# Fitting a minibinder to ribonuclease VapC

A glutamate on the surface of ribonuclease VapC, from an unclassified Candidatus Bathyarchaeota archaeon, met the tip of an 83-residue minibinder's first helix and hydrogen-bonded to its backbone. Every structure and outcome here is a model's prediction, plausible but untested by experiment.

Target sequence: MGTKPSLLDTTVFIAAAFPREKHHKEGRSIITSVEEGVLGEPVITDYILDEVVTFVRKKVGAAASIEILDAMANSPRLRLVIVESRHFEAGLQIFRTYEGLSFTDAISVAVMRDLGIEVIYSFDSDFDGIPGIVRLTTV

Starting binder: MRRSAFRLLLILAMILLLQAPTEEEAEEVLDELDDEYDRLKRRVRRRAPYLSRREREELREALEEFKEELERLKESFRRRFRR

A model of the two together, with the target as the first chain:
């Protein structure tokens, strides 16, 4: 049963949206599971939303970027968490500690710790070294 | 306003199709999306005995909407390459 709380990383959305991505099929499968309700309401942060929407705008165009923004921000299957000062401060410390993480990744870890979330769906193996975090690539 | 279930999957499908440079590549993407729908439908069917009546009805309606929208996308992209 896939009801354990989780966070979805940028890489899942990008893999699902772009057919030449190495993890395209895995990304599509994760999003399908999200949409059918198997994962409950996995978390995305506004930093993750920013990365996905900005990348789609650059690679595909403005209209597509607005569509994905609305779909992600208004999805009944996603919990959008807006980064607050406490997440930012914790993320700075995580970013300084784990040199492989982007700043968005460090913020994601901070949000996960704040919410007691242990599972991240991500194709970025840099999460594998983070205590208390389990990275999954499949549901 | 929140959208129905599967809206994100549909928008990702649209984004995928927008990137196909040829009719052949678009048809490959459309086949992928048909296979995805068939797998999703089978998984929902297997879960149905474990769902409430409300949950079953909501998923059934969402799947019907998704299939209808997917067919509209397919037709739109086929016209693009035949004109």
């Amino acid at each position: 049963m896939g009801t354990k709380p989780s966070l979805l990383d940028t890489t899942v959305f990008i893999a699902a949206a772009f057919p030449r991505e190495k993890h395209h099929k895995e990304g599509r499968s994760i999003i399908t599971s999200v949409e059918e309700g198997v994962l409950g309401e996995p978390v995305i942060t506004d930093y993750i939303l920013d990365e996905v929407v900005t990348f789609v705008r650059k690679k595909v165009g403005a209209a597509a970027s607005i569509e994905i923004l609305d779909a992600m921000a208004n999805s009944p299957r996603l919990r959008l968490v807006i980064v607050e000062s406490r997440h930012f401060e914790a993320g700075l410390q995580i970013f300084r500690t784990y040199e492989g993480l982007s700043f968005t990744d460090a913020i994601s870890v901070a949000v996960m710790r704040d919410l007691g979330i242990e599972v991240i769906y991500s194709f970025d193996s840099d999460f594998d070294g983070i205590p208390g975090i389990v990275r999954l690539t499949t549901v | 306003m929140r959208r129905s279930a599967f809206r994100l999957l549909l928008i990702l499908a649209m984004i995928l199709l927008l990137q196909a440079p040829t009719e052949e590549e678009a048809e490959e993407v459309l086949d992928e999306l048909d296979d995805e729908y068939d797998r999703l439908k089978r998984r929902v069917r297997r879960r149905a005995p474990y769902l409430s009546r409300r949950e079953r009805e909501e998923l059934r309606e969402a799947l019907e909407e998704f299939k209808e929208e997917l067919e509209r996308l397919k037709e739109s992209f086929r016209r693009r390459f035949r004109r």

That glutamate was the target's Glu35. From there, the binder's first helix ran across a hydrophobic patch around target Ile31, Ile68 and Ala71, while its second faced target Arg28 and Glu36. Each mutant was made from the incumbent, the best design so far, and compared with it.

## Phenylalanine 6 to tyrosine

Between the incumbent and the phenylalanine 6 to tyrosine mutant, the better predicted binder was the incumbent. Binder Phe6, in the loop before the first helix, touched target Glu35 and Glu36. Tyrosine, which adds a hydroxyl, kept only Glu35, although binder Met14 gained target Ala64.

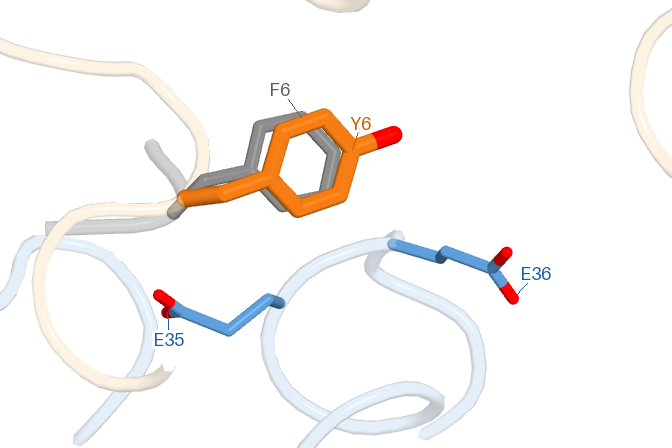
Phenylalanine 6 to tyrosine near target Glu35 and Glu36, with the old side chain gray, the new one orange and target residues blue. Dashes in these pictures mark polar contacts in a single prediction; the description keeps to bonds found in a majority of the models.

## Leucine 8 to phenylalanine

Changing leucine 8 to phenylalanine brought a steep decline in predicted binding. Binder Leu8 nestled against target Ile31, Glu35 and Ala71, and the ring additionally reached Phe13, Ile68 and Met72. However, binder Leu12 lost target Ile68, and hydrogen bonds from the second helix disappeared. The extra bulk may have displaced the binder.

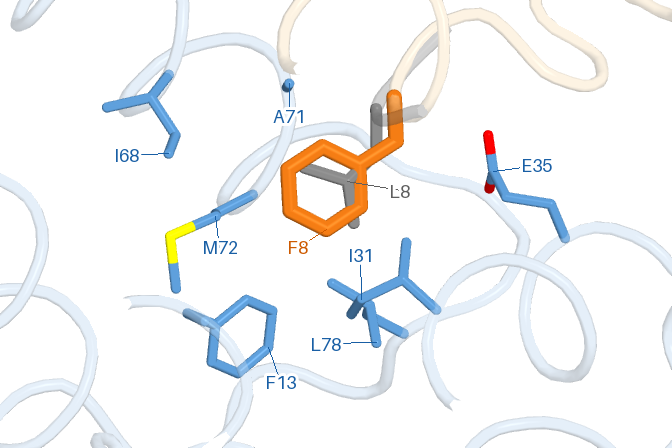
Leucine 8 to phenylalanine among target Phe13, Ile31, Ile68, Ala71 and Met72.

## Glutamate 25 to leucine, leucine 40 to phenylalanine, arginine 47 to lysine

Together, glutamate 25 to leucine, leucine 40 to phenylalanine and arginine 47 to lysine badly hurt predicted binding. In the binder's second helix, position 25 made no lasting contact either way, and Phe40 kept target Glu36 but lost Thr32. Lys47 gave up the arginine's hydrogen bond to the target's Glu36 backbone and its contact with Val38. No single substitution could be blamed.

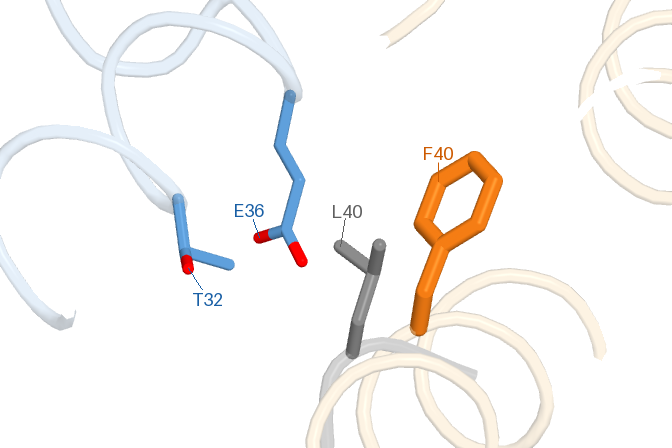
Leucine 40 to phenylalanine beside target Thr32 and Glu36.

## Arginine 7 to leucine

According to the model, arginine 7 to leucine likely diminished binding. The binder's backbone hydrogen bond to target Glu35 survived, but leucine could not replace the salt bridge to target Glu67. Neighboring binder Leu8 also lost target Ala71, suggesting a less settled helix tip.

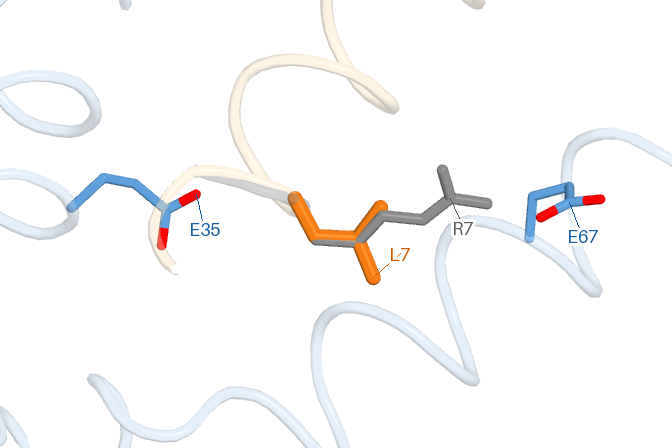
Arginine 7 to leucine with target Glu35 and Glu67.

## Leucine 16 to tryptophan, leucine 18 to methionine, arginine 47 to glutamate

With leucine 16 to tryptophan, leucine 18 to methionine and arginine 47 to glutamate, modelled binding appeared greatly diminished. Binder Trp16 gained a hydrogen bond to target His24 but lost Phe18, while binder Met18 still touched target Val60. Binder Glu47 lost the arginine's hold on target Glu36 and Val38. An acid may be unwelcome near that glutamate, but the substitutions were not tested separately.

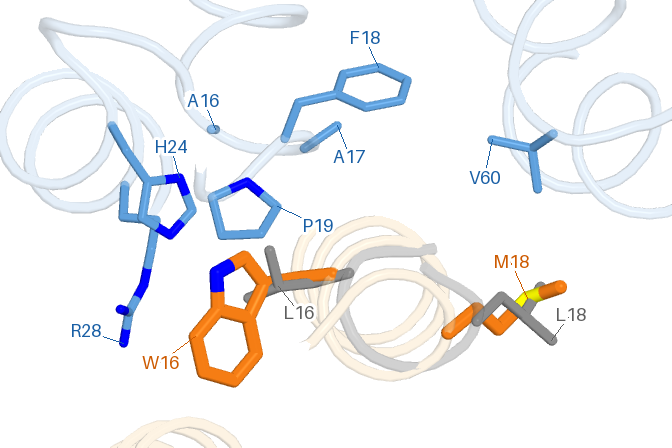
Leucine 16 to tryptophan and leucine 18 to methionine near target Phe18, Pro19, His24 and Val60.

## Leucine 18 to asparagine

Set against the leucine 18 to asparagine mutant, the incumbent was the better predicted binder. Binder Leu18 rested on target Val60, whereas asparagine found no stable partner. A short, polar amide was probably a poor cover for this hydrophobic spot.

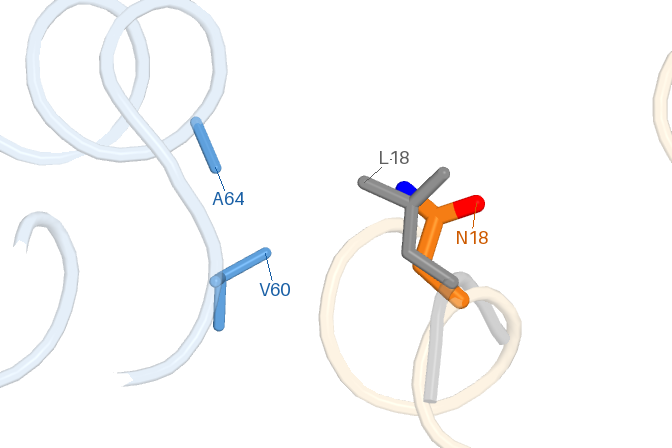
Leucine 18 to asparagine near target Val60 and Ala64.

## Leucine 8 to isoleucine, leucine 16 to arginine, glutamate 58 to tryptophan

Combining leucine 8 to isoleucine, leucine 16 to arginine and glutamate 58 to tryptophan produced a large improvement in predicted binding, and this mutant became the incumbent. Binder Ile8 left target Ile31 and reached Met72 and Leu78. Binder Arg16 traded target Phe18 for Arg28, despite their like charges. In the binder's third helix, Trp58 lay against target Pro76 and Arg77, where glutamate had made no lasting contact. A reshaped hydrophobic fit and a wider footprint may both have helped, but the credit could not be divided.

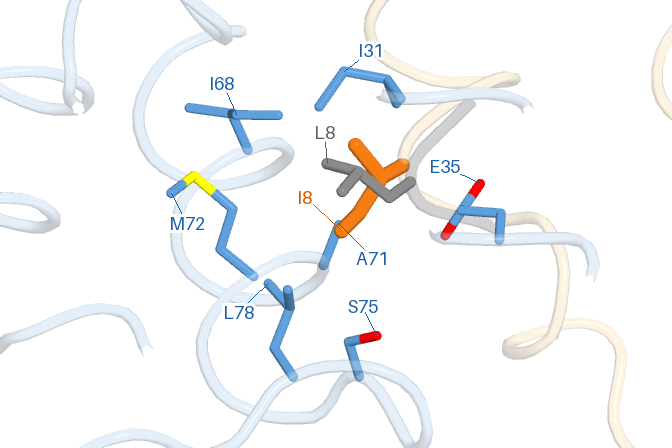
Leucine 8 to isoleucine among target Ile31, Glu35, Ala71, Met72 and Leu78.

## Alanine 5 to proline

The alanine 5 to proline substitution helped predicted binding and was carried forward. Binder Ala5 only grazed target Glu35, Pro76 and Arg77. Proline settled against that arginine, and binder Arg3 gained target Asn74. Proline restricts the backbone, so it may have held this loop in a useful shape.

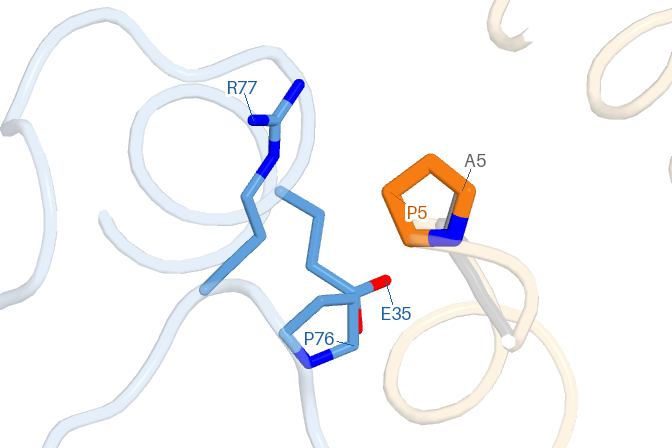
Alanine 5 to proline near target Glu35, Pro76 and Arg77.

## Glutamate 25 to tyrosine

The model indicated that glutamate 25 to tyrosine likely weakened binding. In the current incumbent, binder Glu25 formed a salt bridge with target Arg20. Tyrosine replaced it with a contact to target Pro19, while binder Arg16 lost target Ala17. The ring apparently did not make up for these losses.

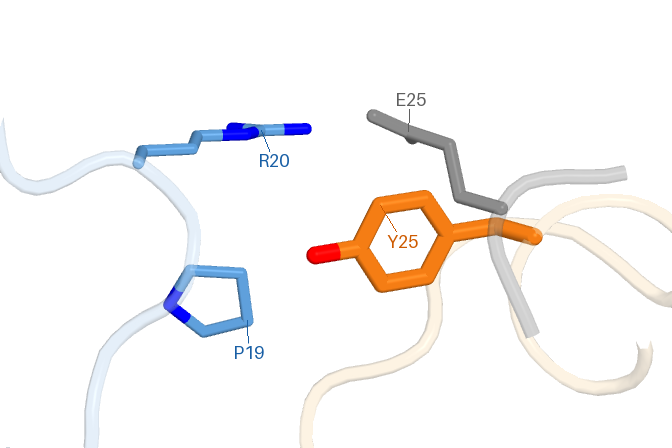
Glutamate 25 to tyrosine beside target Pro19 and Arg20.

## Glutamate 32 to leucine

With glutamate 32 changed to leucine, predicted binding appeared sharply reduced. Binder Glu32 had formed a salt bridge with target Arg28, which leucine merely brushed. Binder Arg16 also lost contact with target Arg28 and Ala17. The acid may have been what let the two arginines sit close together.

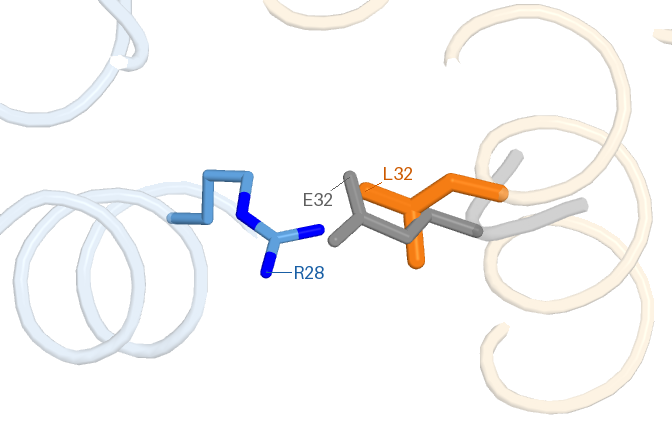
Glutamate 32 to leucine facing target Arg28.

## Aspartate 35 to glutamate

Of the incumbent and the aspartate 35 to glutamate mutant, neither was the better predicted binder, so the incumbent stayed. Neither acid at this second-helix position engaged the target consistently. Binder Glu25 lost its salt bridge to target Arg20 without evident cost, suggesting that this bridge alone did not explain the Tyr25 result.

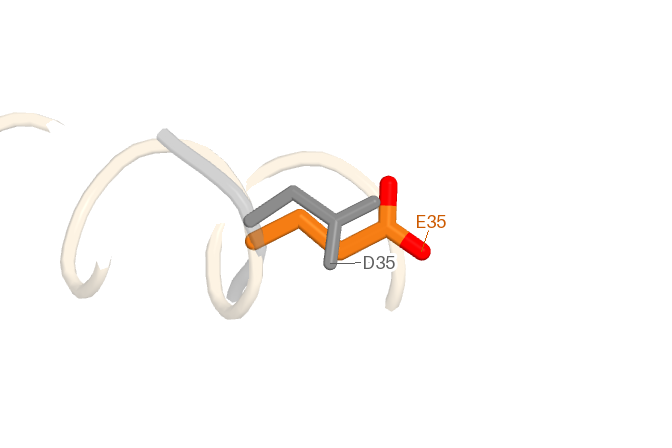
Aspartate 35 to glutamate, with no target residue close enough to draw.

## Leucine 9 to tryptophan, leucine 12 to tyrosine, glutamate 32 to glutamine

Changing leucine 9 to tryptophan, leucine 12 to tyrosine and glutamate 32 to glutamine caused a large decline in predicted binding. Binder Trp9 kept its backbone hydrogen bond to target Glu35 but lost the leucine's packing against Ile31, Thr32 and Glu35. Binder Tyr12 added contacts, including a hydrogen bond to the target's Phe13 backbone, while neutral binder Gln32 lost the salt bridge to target Arg28. Crowding and the missing charge were both plausible causes.

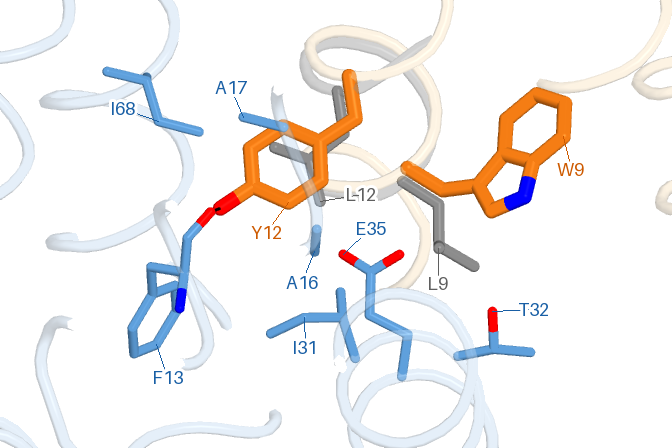
Leucine 12 to tyrosine and leucine 9 to tryptophan near target Phe13, Ala17, Ile31, Thr32 and Glu35.

## Phenylalanine 6 to tyrosine, revisited

On the current incumbent, phenylalanine 6 to tyrosine helped predicted binding and was kept. Either ring touched only target Glu35, so the direct contacts did not explain the gain. Elsewhere, binder Arg7 and Gln19 regained hydrogen bonds to target Glu35 and the Ala17 backbone, respectively, and binder Ile11 recovered target Ala71. The same substitution had lost earlier, so its effect seemed to depend on the intervening changes, perhaps the adjacent proline.

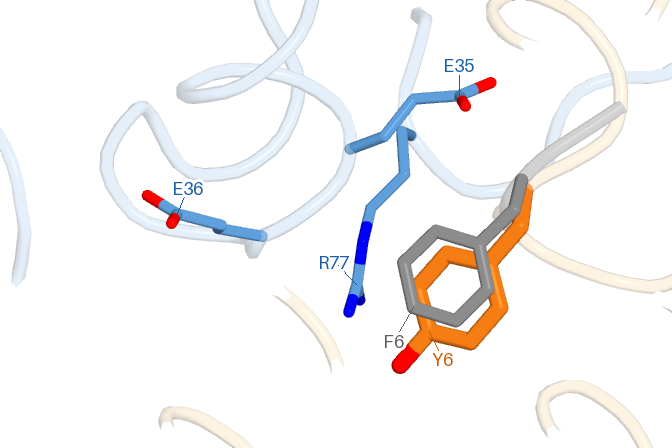
Phenylalanine 6 to tyrosine near target Glu35, Glu36 and Arg77.

## Arginine 3 to proline, methionine 14 to lysine, arginine 43 to asparagine

By the model's account, arginine 3 to proline, methionine 14 to lysine and arginine 43 to asparagine together likely had little effect on binding, and the incumbent remained. Binder Pro3 largely gave up target Asn74, binder Lys14 turned a packing contact with target Glu67 into a salt bridge, and binder Asn43 still touched target Glu36. Gains and losses may have cancelled.

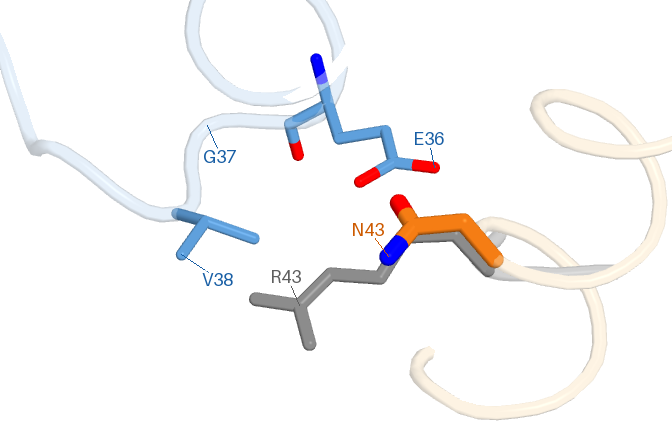
Arginine 43 to asparagine near target Glu36, Gly37 and Val38.

## Arginine 7 to glutamine

In the presence of arginine 7 to glutamine, modelled binding appeared much weaker. Both binder residues made the backbone hydrogen bond to target Glu35, and Arg7 no longer had a steady salt bridge to lose. Binder Ile11 did lose target Ala71, and binder Gln19 its hydrogen bond to target Ala17. Since leucine had also fared worse, positive charge near target Glu35 and Glu67 may matter even without a fixed partner.

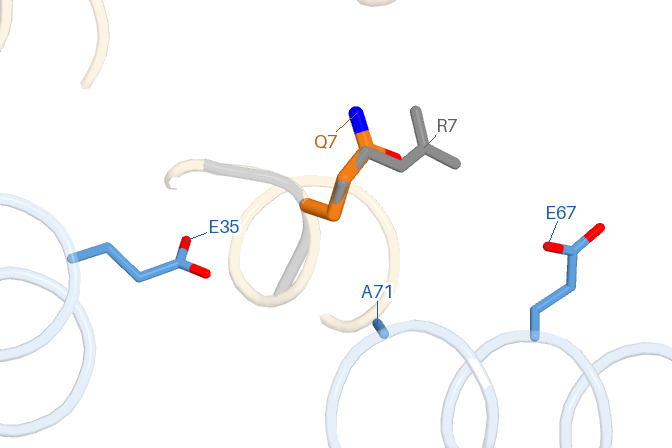
Arginine 7 to glutamine with target Glu35, Glu67 and Ala71.

## Leucine 12 to phenylalanine

Between the incumbent and the leucine 12 to phenylalanine mutant, the prediction favored the incumbent. The ring kept binder Leu12's contacts with target Ala16, Ala17, Ile31 and Ile68 and added Phe13. But binder Ile11, Arg16 and Leu18 lost target Ala71, Ala17 and Val60, respectively. As with tyrosine here, extra bulk may have unseated the helix.

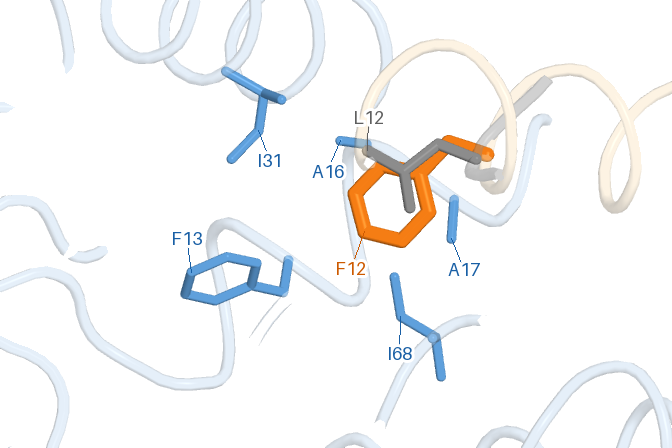
Leucine 12 to phenylalanine among target Phe13, Ala16, Ala17, Ile31 and Ile68.

## What this target wants from a binder

The best design carried alanine 5 to proline, phenylalanine 6 to tyrosine, leucine 8 to isoleucine, leucine 16 to arginine and glutamate 58 to tryptophan. It was predicted to bind far better than the starting design, with a confidently modelled interface.

Final binder: MRRSPYRILLILAMIRLLQAPTEEEAEEVLDELDDEYDRLKRRVRRRAPYLSRREREWLREALEEFKEELERLKESFRRRFRR

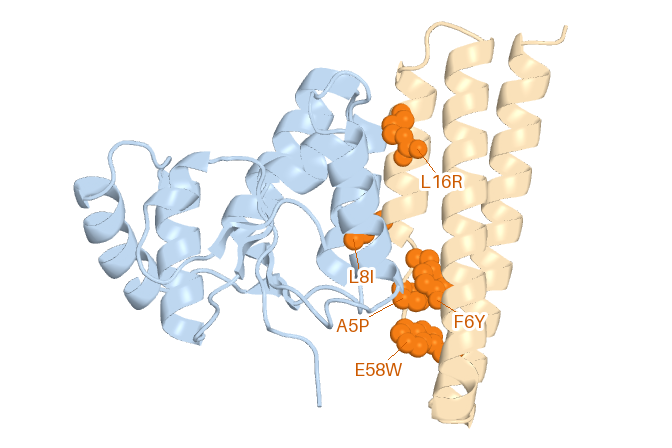
The final complex, with the target pale blue, the binder pale orange and side chains that differ from the start as orange spheres.

The predictions favored a first helix whose backbone at positions 7 to 9 hydrogen-bonded to target Glu35. Aliphatic side chains at binder positions 8, 9, 11, 12, 15 and 18 covered the target's hydrophobic surface, from Leu78 through Ile31 and Ile68 to Val60. Around that core, the model preferred binder Arg7 near the target's acids, Glu32 opposite target Arg28, and Pro5 beside target Arg77. Binder Tyr6 helped only in the later background, while Ile8, Arg16 and Trp58 were supported only as a set.

The predictions argued against aromatic rings at binder positions 8, 12 and 25, a small polar residue at 18, and removing the charge at 7 or 32. In the hydrophobic core, a side chain that touched more of the target tended to cost its neighbors their contacts, so the model favored a snug fit over added bulk.